# Side-chain replacements in a minibinder for 2-iminobutanoate/2-iminopropanoate deaminase

The target is 2-iminobutanoate/2-iminopropanoate deaminase from Pseudomonadota.

Target sequence: MTSATAPRLPGRTVLKSHSLPAPRFRYSPIVRGAGCIYVSGLVGLDPATGALADGAAAQTRQVLDNFLALCREHGWRLDQLLQARVYCSPAASTADVNAAWNDAFAHVEPPARTFVTAHALPLDAAVEIEFVLIDA

Starting binder sequence: GETNDELYDQVNELREQLVEMMEEGASDESKEKFRRDARRLLRKLRRRRRDLEENGGEESEIELVDYMIDLVRKQRKHARQEFD

Predicted starting complex, target first:
Amino acid sequence: MTSATAPRLPGRTVLKSHSLPAPRFRYSPIVRGAGCIYVSGLVGLDPATGALADGAAAQTRQVLDNFLALCREHGWRLDQLLQARVYCSPAASTADVNAAWNDAFAHVEPPARTFVTAHALPLDAAVEIEFVLIDA
Amino acid sequence: GETNDELYDQVNELREQLVEMMEEGASDESKEKFRRDARRLLRKLRRRRRDLEENGGEESEIELVDYMIDLVRKQRKHARQEFD
């Protein structure tokens, strides 16, 4: 019999976050497993008000600030970040997204990055970013 | 005293009150509840900060409390701008 304290596969753990709004759909915000930490896609919501920031540059900065808040909450270091996948709406200025990204990583070695245009993003966001970290 | 995690839950509860007022409209009762809850939470956060300083709390714990104070201050400012 499997233990009542291990309802999932061994080595797979769902983590909580109090820095971001609760998920509005059925998904896990953070999953730890196989030596990595997987953070579901973040959009540029103001952590205080829940409102979406205005414009692609501000939304990108907000996504990155929200990610940093998660890191503070869980004791993660930015050098654990292995990969980011950036999804932009068709109307979003890629130059604005990249400028905000470059500012955030100006003094830190950036992760591997995928950058694509999606047909649409949740909440009509201009940008959504998912993150993968090494579990150190 | 309440832990940083428990205080975070209360910051999130305030955020949810604010979102509800934005989506459904703010009544006198909901505005009064929000103001009361926010003032109480700020007092708890300031007390938590003092306790951590006096008892040798980790720098990261103090930084998290300061972040929560900043969030609640922003929530109060937003509510005044939108509903007062």

All structures and effects on binding described here are computed predictions, not measurements.

## Y67L

With Y67L in helix 3, the binder is predicted to bind the target less well than its parent sequence, the best design so far and at this point the starting one. Binder Y67 rests against target A69, whereas the leucine variant cannot be placed on the target with confidence. Leucine is hydrophobic but lacks the reach, flat ring and hydroxyl of tyrosine, and any of these may matter. Y67 is retained.

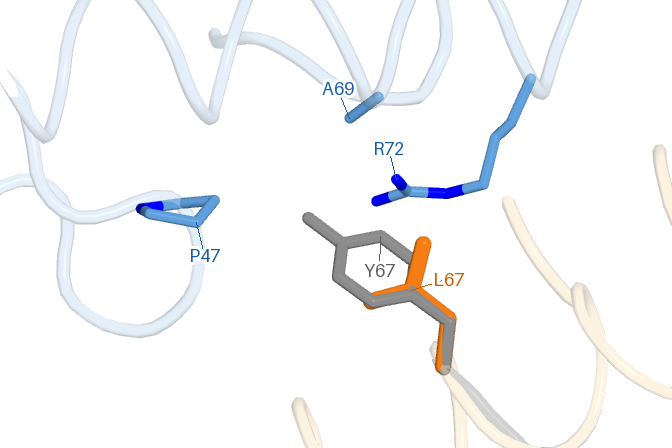
Y67L laid onto the parent's pose near target P47, A69 and R72, with the old side chain gray, the new one orange and target residues blue. Throughout, dashed lines are the polar contacts of just the one model drawn; the discussion ignores those that don't recur across predictions.

## M21F and A79L

The predicted outcome of M21F in helix 1 with A79L in helix 3 is improved binding. Neither position touches the target consistently, before or after. Elsewhere, binder Y8 gains a hydrogen bond to the backbone of target L20, and binder N12 meets target A22 and bonds to its backbone, while binder R15 stops packing against target A48. The larger hydrophobic side chains may adjust how the helices sit together, though their effects cannot be separated. Both enter the parent sequence.

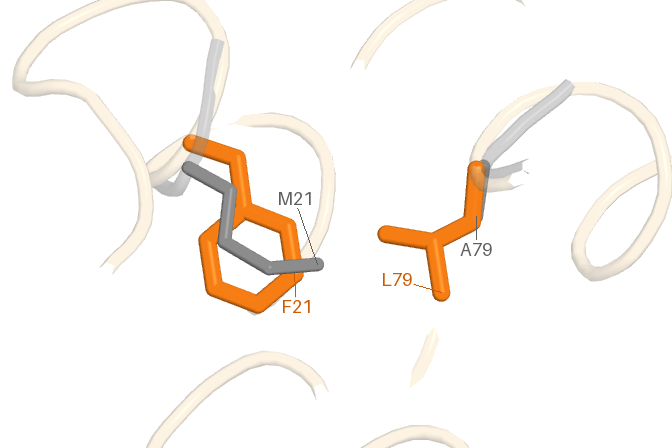
M21F and A79L, with the old binder laid onto the new pose and no target residue close enough to draw.

## R15F

In models of the complex, the R15F variant binds far less favorably than the parent sequence. From helix 1, binder R15 lies against target P21, T49 and G50 and donates a hydrogen bond to the backbone of target P47. With phenylalanine, no reliable binding arrangement emerges. A rigid ring may fit poorly among loop residues that a long, flexible side chain can follow. The replacement is set aside.

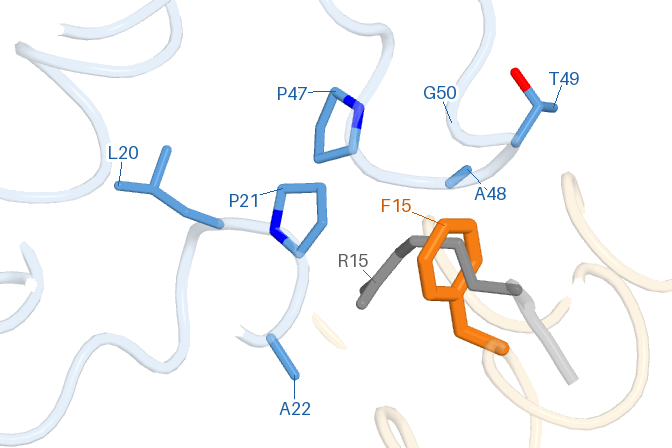
R15F among target L20 to A22 and P47 to G50.

## L7A and H78F

L7A in helix 1 and H78F in helix 3 together give what is expected to be a better binder than the parent sequence. Binder position 7 has no lasting target contact in either form. Binder F78 leans on target T49 as the histidine does, and binder N12 loses its packing against target A22. A less polar ring could suit the threonine methyl group, and alanine favors helices, but neither replacement can be credited alone. Both are carried forward.

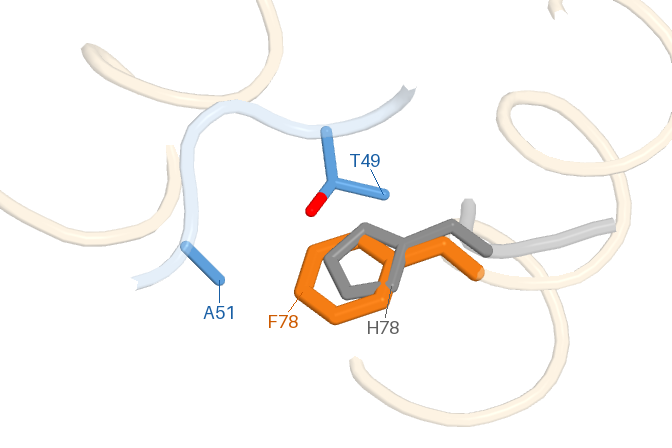
H78F beside target T49 and A51.

## L41T

The L41T variant's predicted affinity is higher than that of the parent sequence. Binder position 41 lies in helix 2, where neither leucine nor the smaller, more polar threonine keeps contact with the target. The contacts do not explain the gain. T41 joins the parent sequence.

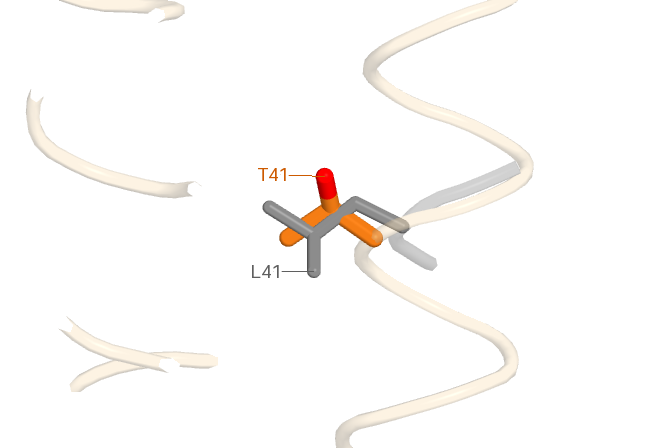
L41T, with no target residue near enough to show.

## R15W and F78Y

With R15W and F78Y, computed affinity falls sharply. Binder W15 keeps the packing against target P21, T49 and G50 and reaches target R24, but lacks arginine's hydrogen bond to the target P47 backbone. Binder Y78 still meets target T49. Binder E23 gains a salt bridge to target R24, while binder M22 parts from target A51. The result fits the idea that a ring is awkward at binder position 15, although the hydroxyl added at 78 may share the cost. Neither replacement is kept.

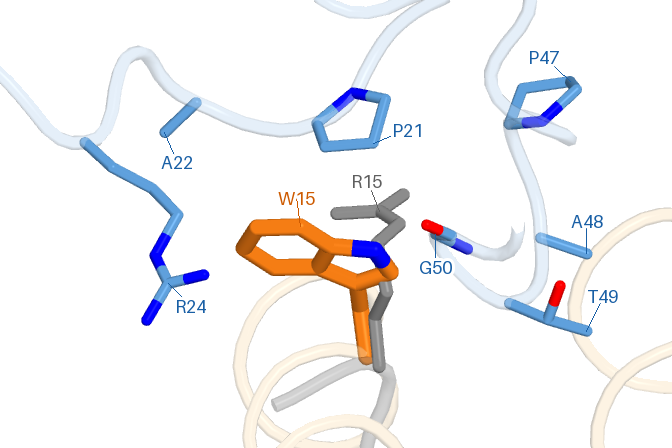
R15W with target P21, A22, R24 and P47 to G50.

## Q10M

With Q10M in place, the binder is predicted to bind better than the parent sequence. This helix 1 position makes no sustained contact with the target as either residue, so the interface offers no direct explanation. An effect within the binder itself is possible. M10 is carried forward.

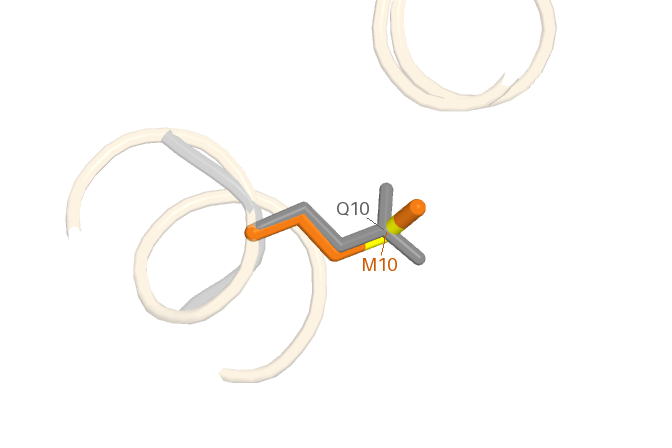
Q10M, with no target residue within drawing distance.

## M22R and L71Y

The modelled outcome of M22R in helix 1 with L71Y in helix 3 is a large loss of binding. Binder R22 keeps methionine's contact with target A51 and adds hydrogen bonds to the backbone of target T49 and G50. Binder Y71 keeps leucine's contacts with target P47 and A48, and also touches target S19 and bonds to its backbone. Binder R15 gains a hydrogen bond to the target A48 backbone, and binder E16 a salt bridge to target R24.

Binder Y67, however, gives up its packing and hydrogen bond at target S19 and bonds to target R72 instead. The new tyrosine may displace it, and the added polar contacts may not repay the cost of shedding water. The parent sequence stands.

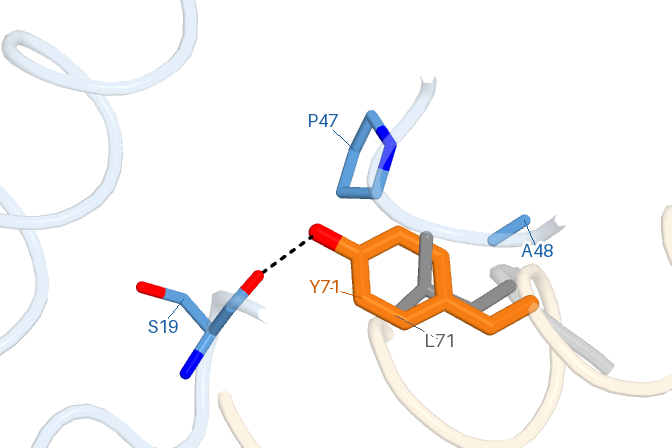
L71Y beside target S19, P47 and A48.

## Y8R

In the predicted complex, the Y8R variant binds much less favorably than the parent sequence. Binder Y8, in helix 1, lies against target H18 and A22 and forms hydrogen bonds with the backbone of target L20 and A22. Arginine preserves only the H18 contact, and binder N12 also loses its bond to the target A22 backbone. Tyrosine probably suits this loop because its ring supplies a packing surface while holding a hydroxyl at the backbone. Y8 stays.

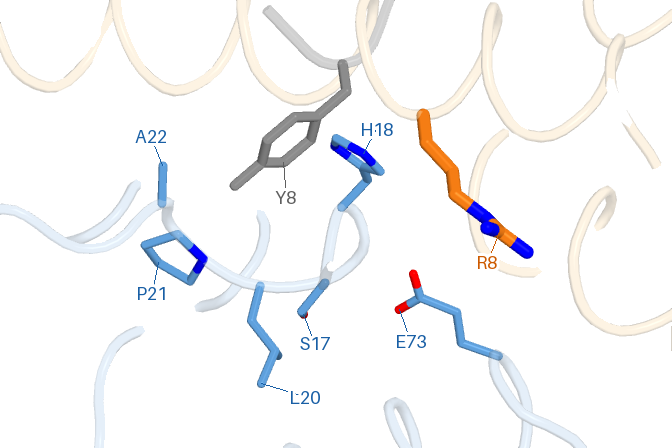
Y8R with target S17, H18, L20, P21, A22 and E73.

## L64F

L64F in helix 3 gives a binder expected to be about on par with the parent sequence. Binder L64 touches target H18 and E73. Phenylalanine touches only H18, and a salt bridge appears between binder E23 and target R24. The site seems to tolerate another sizable hydrophobic group against the histidine ring, but without a clear advantage, and L64 remains.

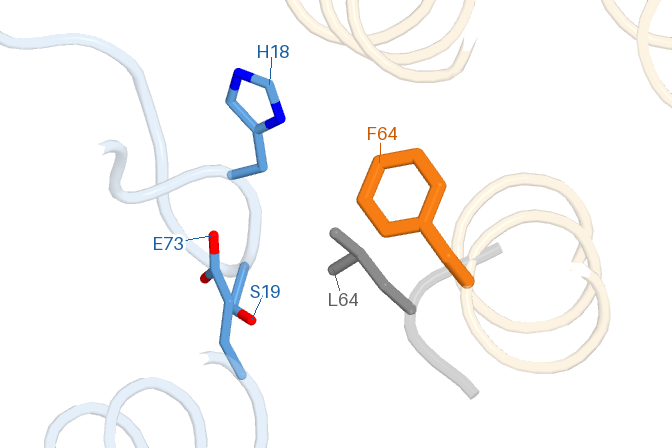
L64F near target H18, S19 and E73.

## Y8W and L18V

The variant with Y8W and L18V, both in helix 1, has a lower predicted affinity than the parent sequence. Binder W8 rests on target H18 and S19 without tyrosine's backbone hydrogen bonds, while binder V18 preserves leucine's contact with target T49. Binder D5 loses its salt bridge to target K16 and its hydrogen bond to target H18, and binder N12 loses its bond to target A22. Binder R15 gains bonds to the backbone of target H18, S19 and L20, apparently without making up the difference. The bulky indole may disturb this polar network, though the shorter valine could also contribute. Both replacements are dropped.

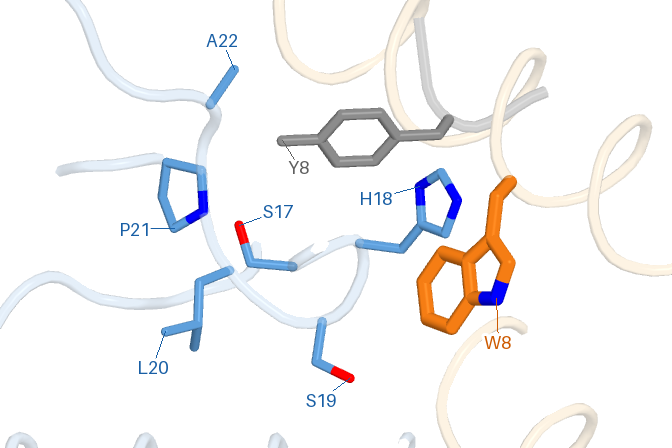
Y8W alongside target S17 to A22.

## L71F

With L71F, modelled affinity falls. Binder F71 retains the contacts with target P47 and A48 and extends to target S19. Binder E23 also pairs with target R24, and binder F78 reaches target A51. These added contacts do not account for the loss. Taken with the variant containing L71Y, it suggests that leucine's shape fits here better than an aromatic ring. L71 is retained.

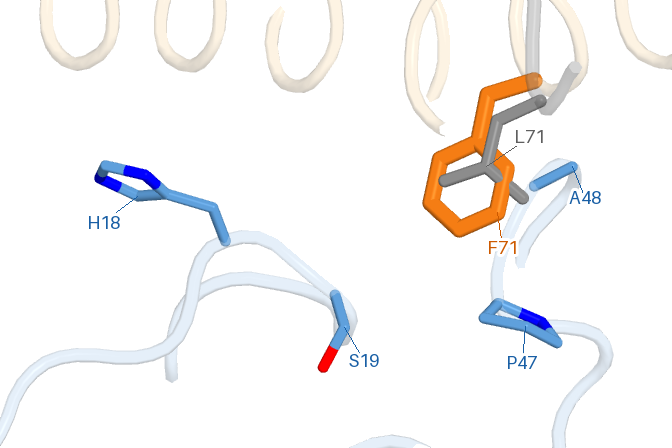
L71F with target H18, S19, P47 and A48.

## M22F and F78Y

With M22F and F78Y in place, the binder is predicted to bind less well than the parent sequence. Binder F22 does not maintain methionine's contact with target A51. Binder Y78 stays against target T49, but binder L18 loses touch with that residue. Looser packing along this loop is a plausible cause, and either replacement could be responsible. Neither is adopted.

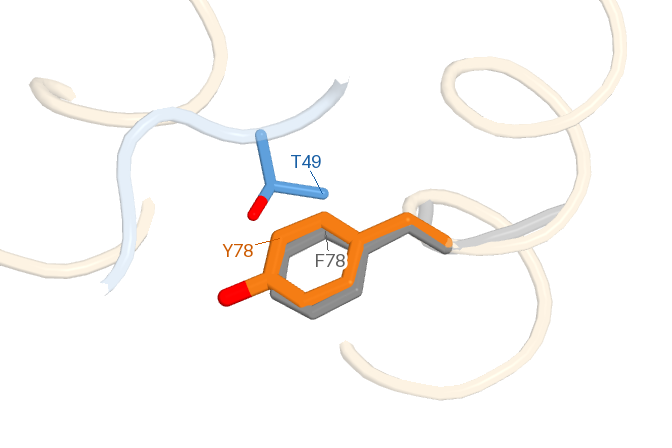
F78Y beside target T49.

## R15M

The computed outcome of R15M is essentially no change in binding. Binder M15 keeps the contacts with target P21, T49 and G50 and adds target A48, but has no hydrogen bond to the target P47 backbone. This suggests that a long, flexible chain supplies much of what the site needs, and that arginine's charge and hydrogen bond are dispensable or can be offset by packing. The parent sequence keeps R15.

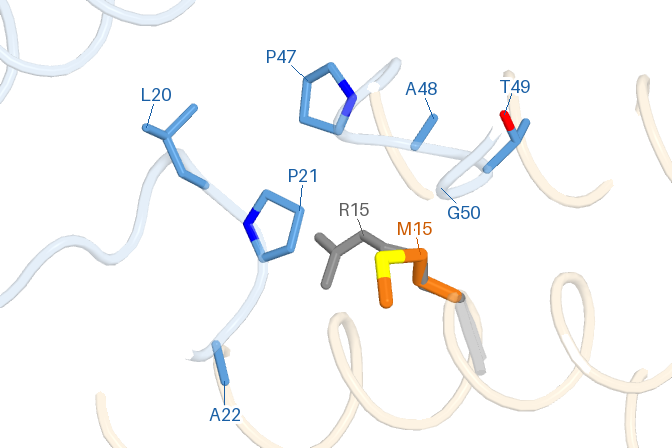
R15M amid target L20 to A22 and P47 to G50.

## R15F and F78Q

In models of the complex, the variant with R15F and F78Q binds less favorably than the parent sequence. In this background binder F15 does find a place, against target P21 and P47 to G50, though without arginine's hydrogen bond. Binder Q78 still touches target T49, while binder M22 loses target A51, as it does in the variant containing R15W. A ring at position 15 may unsettle the neighboring packing, but polar glutamine at 78 may also carry a cost. Both replacements are set aside.

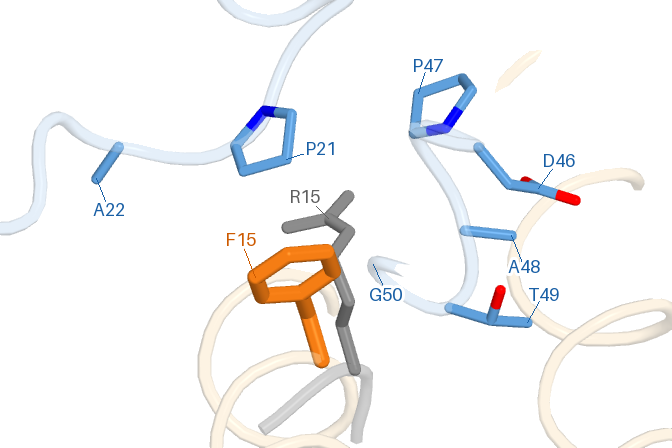
R15F with target P21, A22 and D46 to G50.

## L18Y and L64S

L18Y and L64S together give what is expected to be a far poorer binder than the parent sequence. Binder Y18 still meets target T49, but binder R15 loses its packing against target T49 and G50. Binder S64 only grazes target H18, where leucine reaches both H18 and E73. Crowding by the tyrosine and a gap left by the small serine are both plausible causes. The parent sequence is unchanged.

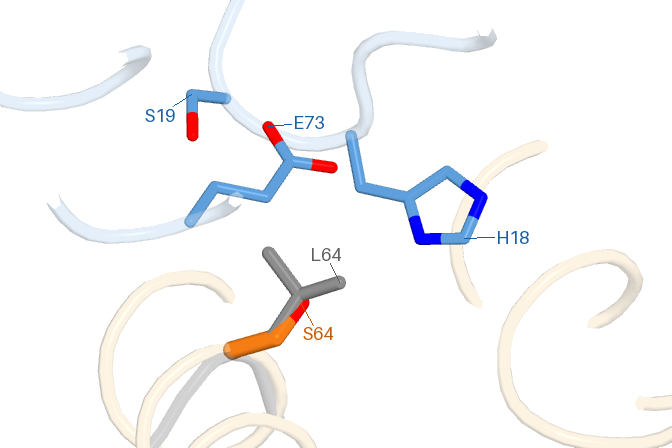
L64S near target H18, S19 and E73.

## Y67S and Q75L

The variant with Y67S and Q75L, both in helix 3, has a much lower predicted affinity than the parent sequence. In the parent, binder Y67 lies against target S19 and binder Q75 against target A48, each forming a hydrogen bond to its partner's backbone. The variant's position on the target is too uncertain for contacts to be assigned. Serine is probably too short to stand in for tyrosine, and a leucine side chain cannot form hydrogen bonds, but their shares of the loss are unknown. Neither is kept.

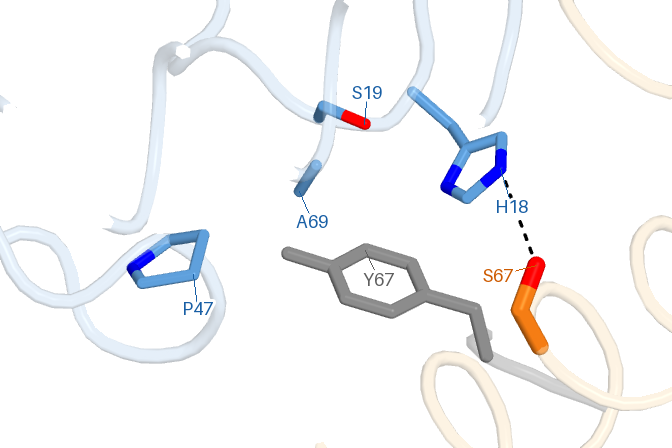
Y67S with target H18, S19, P47 and A69.

## G1W and L64N

With G1W and L64N, computed affinity drops steeply. Binder position 1, in the terminal loop, has no persistent target contact as either residue. Binder N64 only brushes target H18 and no longer packs against target E73, although binder E23 gains a salt bridge to target R24. The resemblance to the serine variant points to lost hydrophobic packing at position 64, without excluding an effect of the tryptophan. Both replacements are dropped.

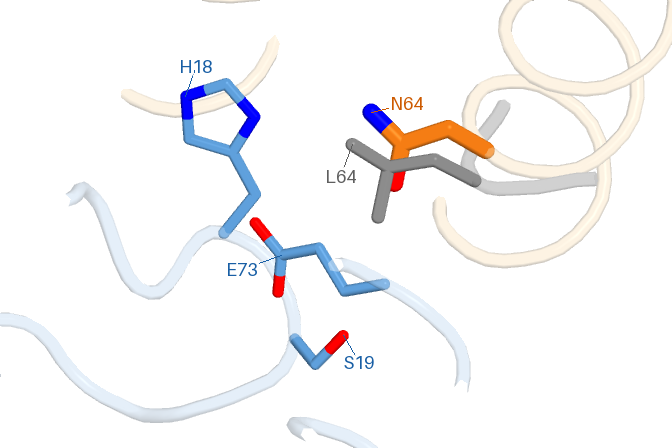
L64N beside target H18, S19 and E73.

## L64E

With L64E in place, the binder is predicted to bind less well than the parent sequence. Binder E64 keeps the packing against target H18 and adds a hydrogen bond to it, but brings a negative charge close to target E73. Repulsion and the cost of partly burying a carboxylate probably outweigh the new bond. L64 stays.

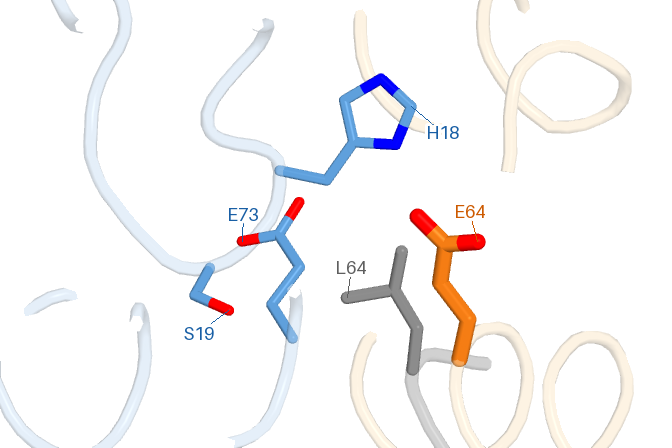
L64E with target H18, S19 and E73.

## The resulting design

The best design overall carries L7A, Q10M, M21F, L41T, H78F and A79L. It is predicted to bind far better than the starting design, and its interface is modelled with confidence.

Final binder sequence: GETNDEAYDMVNELREQLVEFMEEGASDESKEKFRRDARRTLRKLRRRRRDLEENGGEESEIELVDYMIDLVRKQRKFLRQEFD

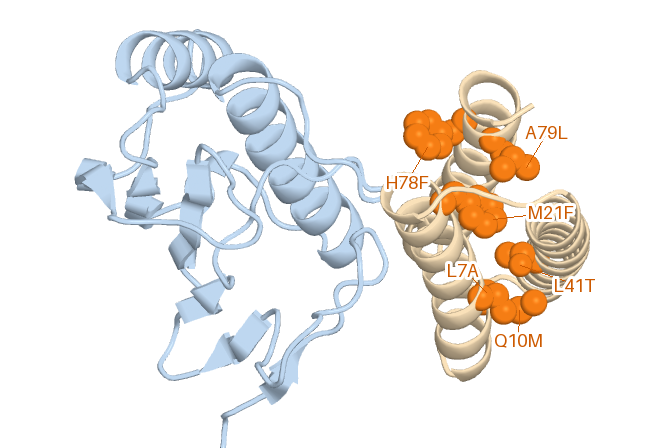
The whole final complex, with the target pale blue, the binder pale orange and side chains that differ from the start as orange spheres.

## What the target wants from a binder

The predictions favor a binder whose helices 1 and 3 cover the target loops K16 to A22 and P47 to A51, combining close packing with hydrogen bonds to the backbone.

At the first loop, they favor tyrosine at binder positions 8 and 67, each offering a ring and a hydroxyl. Binder D5 supports them at target K16 and H18, and binder N12 at target A22. Binder position 64 does best with a sizable hydrophobic side chain, leucine or phenylalanine, against target H18.

At the second loop, they favor a long, flexible arginine or methionine at binder position 15 and leucine at 71. Binder K74 and Q75 meet target A48, with the glutamine bonding to its backbone. Binder L18 and F78 cover target T49, and binder M22 covers target A51. The preferences at these supporting positions are less certain, because none is changed alone.

The predictions disfavor variants with rings at binder positions 15 or 71, small polar or acidic residues at 64, or the tested substitutes for either tyrosine. Extra contacts are an unreliable guide: the salt bridge from binder E23 to target R24 appears repeatedly without an improvement. Of the retained replacements, only H78F sits steadily against the target, so the predictions favor preserving the main contact residues while exploring the rest of the helices that carry them.